The starting design is a 79-residue minibinder that lays its second and third helices against MnmH, the tRNA 2-selenouridine(34) synthase from Bacillales. Structures and effects on binding throughout are a prediction model's estimates, and nothing has been measured.

Target sequence, possibly a single domain: MKEIDIRQAFTIEDHVFIDVRSPGEFDESHIPGAINVPIFNDEERAKVGTTYKIKGQDPAKWLGMELVSPKIPHLMQCIREVSESGKKPIIYCWRGGMRSKSVATFSEMAGLQVQRLTGGFKQYRQWIVDNLNETILPNRFIVLHGMTGVGKTMILDRLKGKGFPILDLEACAGHRGSVFGGIGAPVYNQKTFESNLYHQLEKIKGLPLVFMEAESRRIGKAVQPEFLLEAKAKGIHVVLETSVEIRAKRIYEEYVIPYKSEAQFQERVKEAVTPILKRFIPAIKDELIQHIDKEDYKNLIVLLLEQYYDPRYQHKLEEYDGPFYHVRVDDIEDTVKHLTKIILQHQRDSTLVQG

Starting binder: MELREERRRFFEEILSYDPDSPRLPSASERDGEYVIEPAEDPVEYFAALSYLVLMAETPEERERALRAAREFFRRYLRR

Binder helix 2 covers a largely nonpolar target patch formed by F164, P165, L207, P208 and L209. Helix 3 packs alongside, its R62 and R70 hydrogen bonding to target backbone. At the edges, binder R4 pairs with target E13 and D14, binder E40 with target K337, and binder E44 with target K162. Apart from E13 and D14, all target residues named here have three-digit numbers. Each mutant is built on and compared with the template, the best design so far.

The S50N+F73Y mutant is predicted to bind more tightly than the starting design. In helix 2, N50 rests on target P165 as serine did. In helix 3, Y73 keeps the ring's packing against P208, L209 and Q347 and adds hydrogen bonding to Q347. That polar contact plausibly helps, though the mutations are not tested separately. This mutant becomes the template.

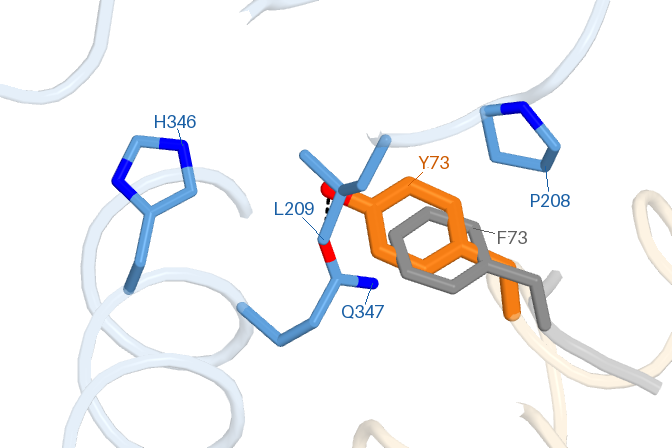
F73Y beside target P208, L209 and Q347, with the old side chain gray, the new one orange and target residues blue. Only one of the repeated predictions is pictured each time, with dashes for its possible hydrogen bonds; the text goes by what most predictions agree on, which may be fewer bonds.

For R70L+R74L, both in helix 3, the computed verdict is destabilizing for binding. L70 still touches target P208, but leucine cannot supply arginine's hydrogen bond to the G206 backbone. Position 74 gives up only a glancing contact with Q347, making position 70 the likelier cause. The template stays.

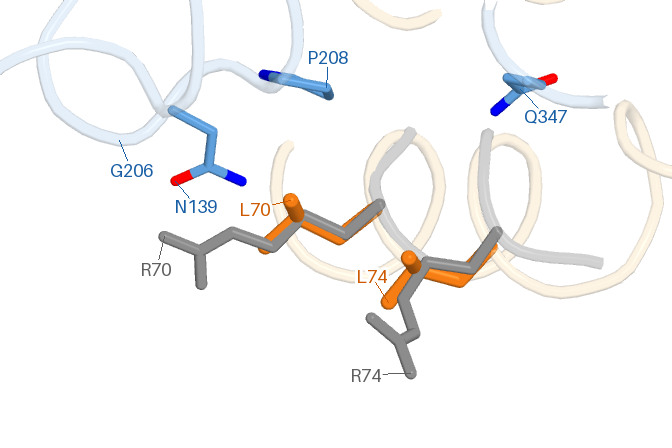
R70L and R74L with target G206, P208 and Q347.

With E40K+R62Q, the modelled binder grips the target far worse, and both mutations are dropped. No reliable pose emerges, so any explanation rests on the old contacts. R62 bonded to the backbone of target K203 and K205, which the shorter glutamine may not reach. Loop residue E40 only grazes K337 in the template, but lysine would bring a like charge near it.

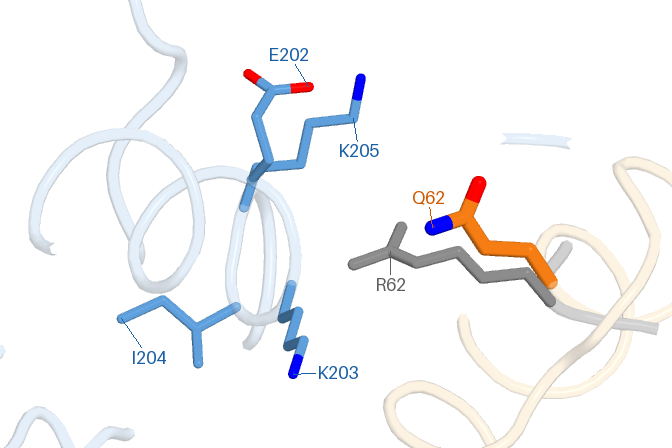
R62Q near target K203 and K205.

E40L+E57V appears unfavorable to predicted binding and is set aside. Removing binder E57 from beside the acidic target E13 might be expected to relieve repulsion, but neither new loop residue finds a steady contact. Some helix 3 contacts also fade, without clearly explaining the decline.

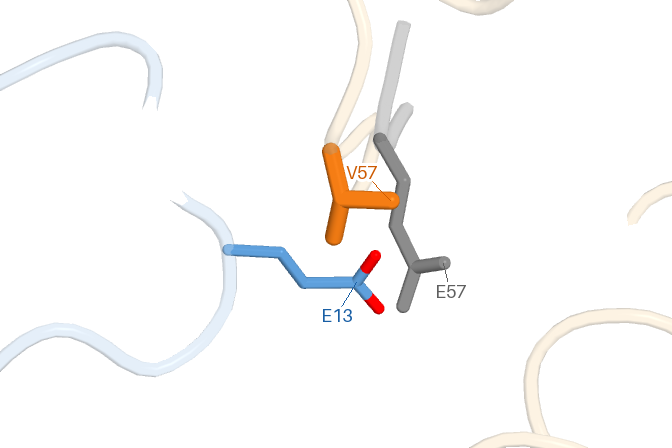
E57V near target E13.

When A69V+R78I modifies helix 3, predicted affinity holds steady. The larger V69 packs against target P208, which alanine only brushed. I78 leans on Q347 and keeps a hydrogen bond to T351 through backbone, while binder R70 loses its P208 packing and Y73 its backbone bond to Q347. Gains and losses may cancel, and the template is unchanged.

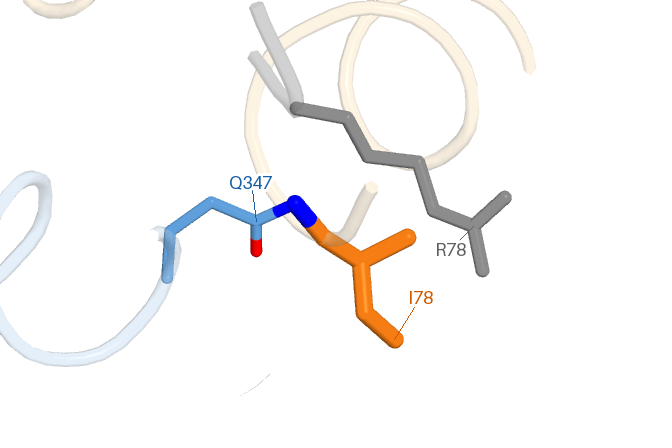
R78I beside target Q347, with the old binder laid onto the new pose.

The V43W+Y73E mutant is predicted to bind less tightly than the template and is discarded. At the start of helix 2, bulky W43 reaches target L209 and I343 but leaves F164, which valine covered. E73 retains only the P208 contact, losing L209 and the hydrogen bonding to Q347. Either change could be responsible.

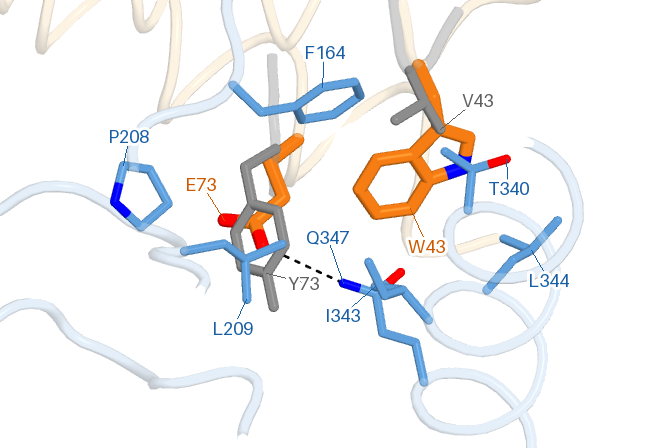
V43W and Y73E among target F164, P208, L209, I343 and Q347.

The computed verdict on F46L+R70F is strongly destabilizing, so the template stands. The mutant has no dependable pose. Both original residues packed on target P208, and phenylalanine, like leucine earlier, cannot replace R70's bond to the G206 backbone. Shrinking F46 may compound that loss.

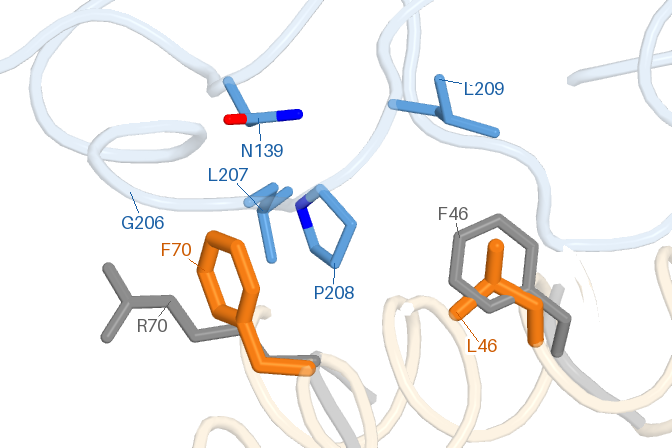
F46L and R70F around target G206, P208 and L209.

With A47Y+A69R, the predicted grip is far weaker, and neither mutation is kept. The binder shifts to a different pose, where Y47 spreads over target G163, F164 and P165, and R69 only skims L207. The alanines sat by F164 and P208, so the original arrangement probably lacks room for one or both large replacements.

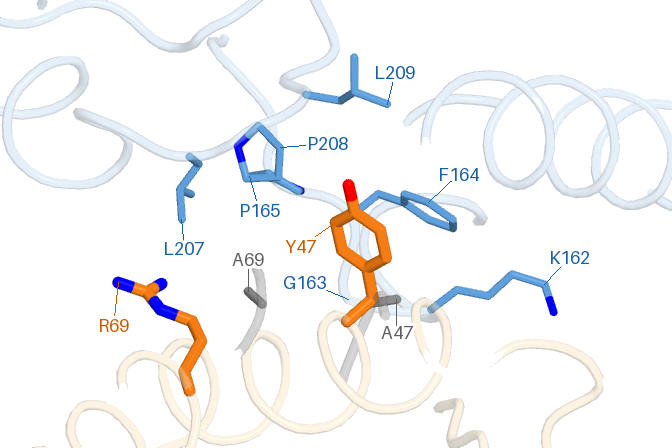
A47Y and A69R with target G163, F164, P165, L207 and P208.

In the model, L54M+Y76R proves unfavorable to binding and is not carried forward. In helix 2, L54 spanned target P165 and K203, whereas flexible methionine holds only P165. Position 76 has no lasting contact either way, which suggests that leucine's branched shape fits better, although some helix 3 contacts slip too.

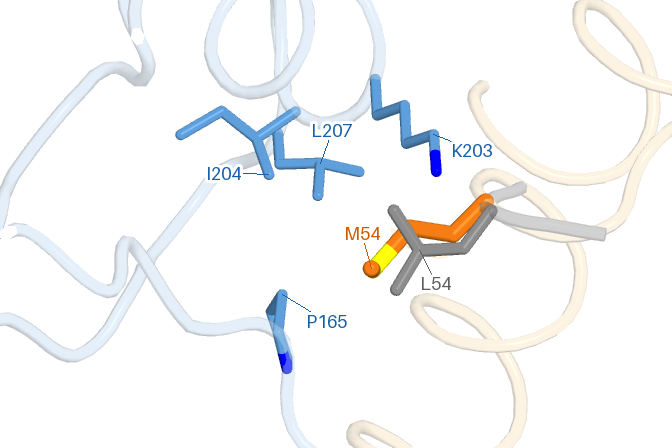
L54M between target P165 and K203.

Introducing A27V+Y73D raises predicted affinity. D73 gives up the ring's packing but still hydrogen bonds to target Q347. V27, in the binder's first strand, only lightly touches G161, K162 and G163, yet its neighbors now engage. Binder E29 forms a backbone-to-backbone hydrogen bond with target G161, and binder Y34 bonds to the K160 backbone. Valine favors strand geometry and may help position this edge. The mutant becomes the template.

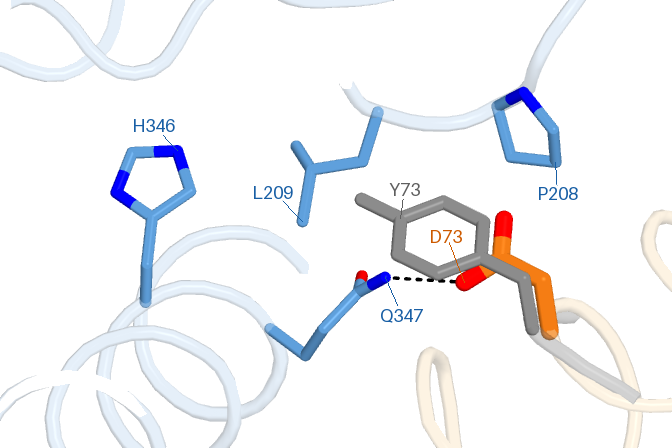
Y73D beside target P208, L209 and Q347.

The V43I+N50S mutant is predicted to bind about as tightly as the template, which is retained. I43 keeps target F164 and T340 but loses L344, and S50 sits on P165 as asparagine did. Binder D73's bond to Q347 also disappears, so that bond seems dispensable here.

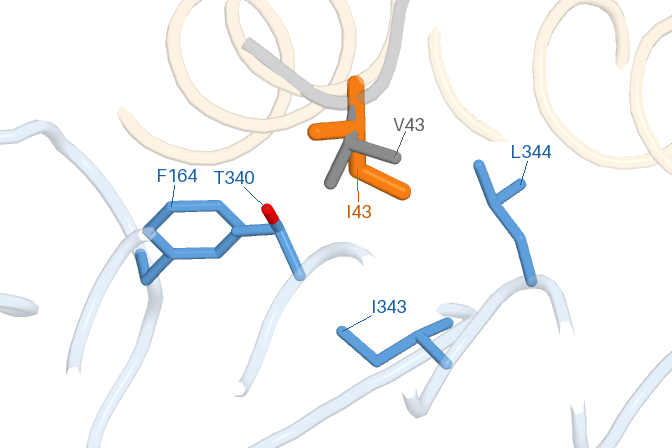
V43I among target F164, T340 and L344.

For R4K+E44L, the computed verdict is neutral, and the template remains. In helix 1, K4 keeps the salt bridge to target E13 but not to D14. In helix 2, L44 exchanges a faint K162 contact for nonpolar packing on F164, possibly offsetting that loss.

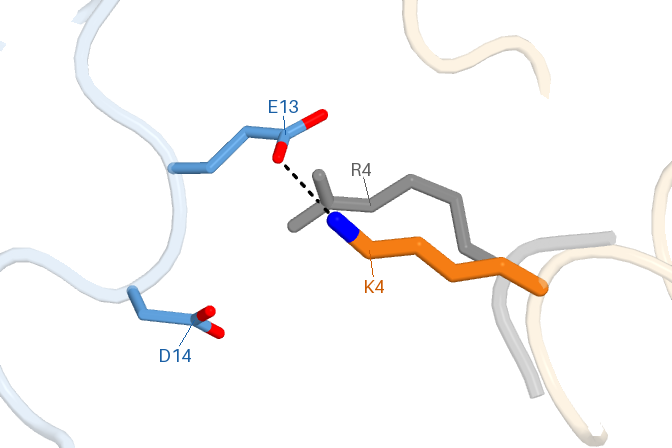
R4K facing target E13 and D14.

With V27A+E40Q, the modelled grip is much worse, and the mutant is dropped. Q40 grazes target K337 as glutamate did, though without its charge. With alanine back at 27, binder E29 and Y34 let go of target G161 and K160. This supports an indirect role for valine, but every mutant lacking E40 has also declined.

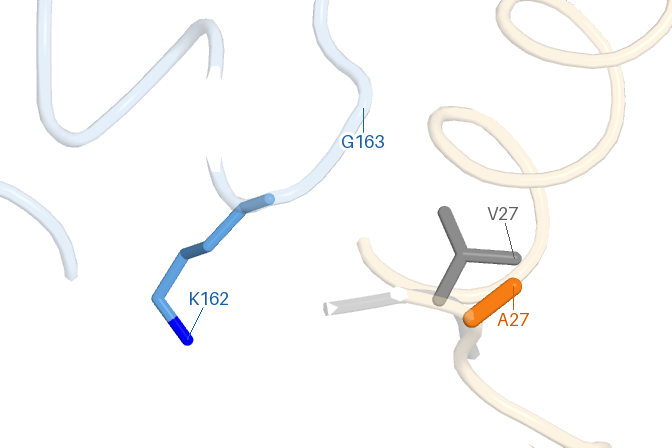
V27A near target K162 and G163.

V27N+D73G appears strongly unfavorable to predicted binding and is left behind. N27 only brushes target K162, and binder Y34 again loses its bond to the K160 backbone. G73 no longer bonds to Q347 and may loosen helix 3. The recurring Y34 loss points to position 27 without isolating it.

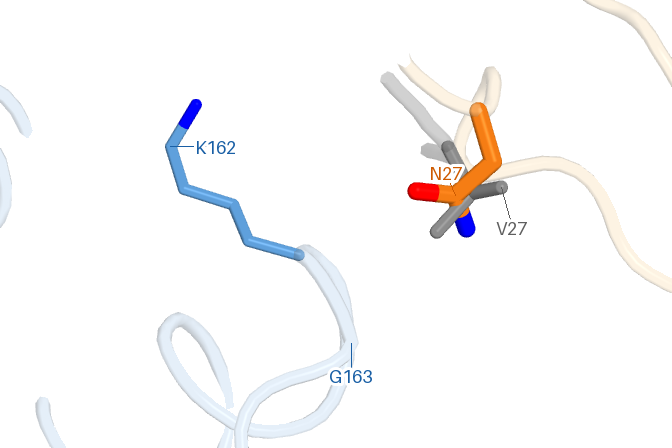
V27N near target K162 and G163.

When F46M+L54E modifies helix 2, predicted affinity falls, and the template is kept. M46 preserves packing on target P208 and L209, but charged E54 loses both P165 and K203. Position 54 is the likelier cause, consistent with the earlier methionine there.

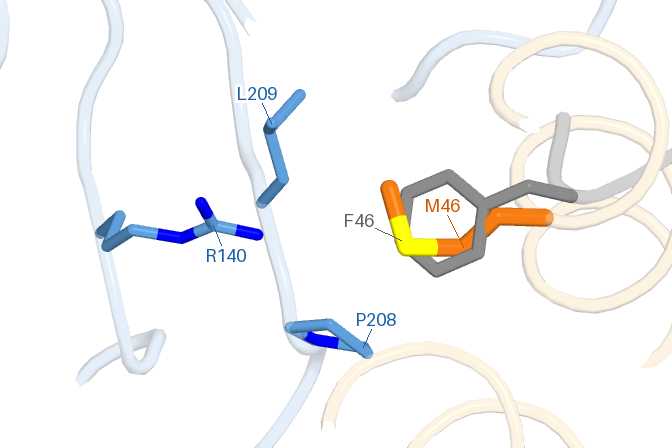
F46M against target P208 and L209.

The best design overall carries A27V+S50N+F73D and is predicted to bind far better than the start, with a confidently modelled interface.

Final binder: MELREERRRFFEEILSYDPDSPRLPSVSERDGEYVIEPAEDPVEYFAALNYLVLMAETPEERERALRAAREFDRRYLRR

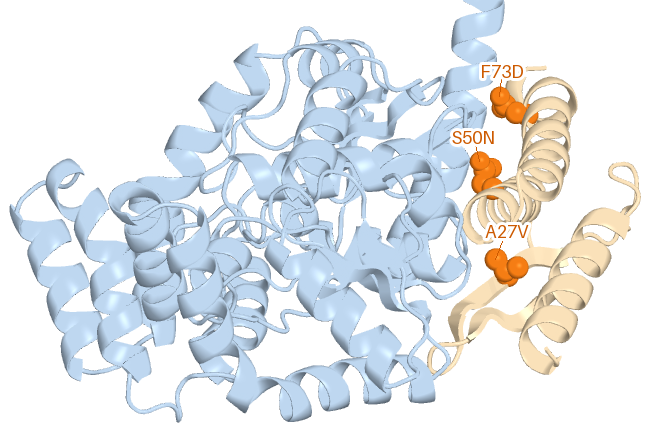
The final complex, with the target pale blue, the binder pale orange and side chains that differ from the start as orange spheres.

The predictions favor a snug nonpolar core: binder V43 and a small A47 on target F164, F46 on P208 and L209, V53 and L66 on L207, and L54 between P165 and K203. Around it, they favor hydrogen bonds to target backbone, from arginines at 62 and 70 and from E29 and Y34, apparently supported by valine at 27. Position 73 accepts tyrosine or aspartate bonding to Q347, while positions 4, 44, 50 and 78 seem more tolerant.

Because mutations came in pairs, individual preferences remain inferences. The predictions argue against large side chains at 43 and 47, methionine or glutamate at 54, glutamate or glycine at 73, and replacing V27, E40, R62 or R70.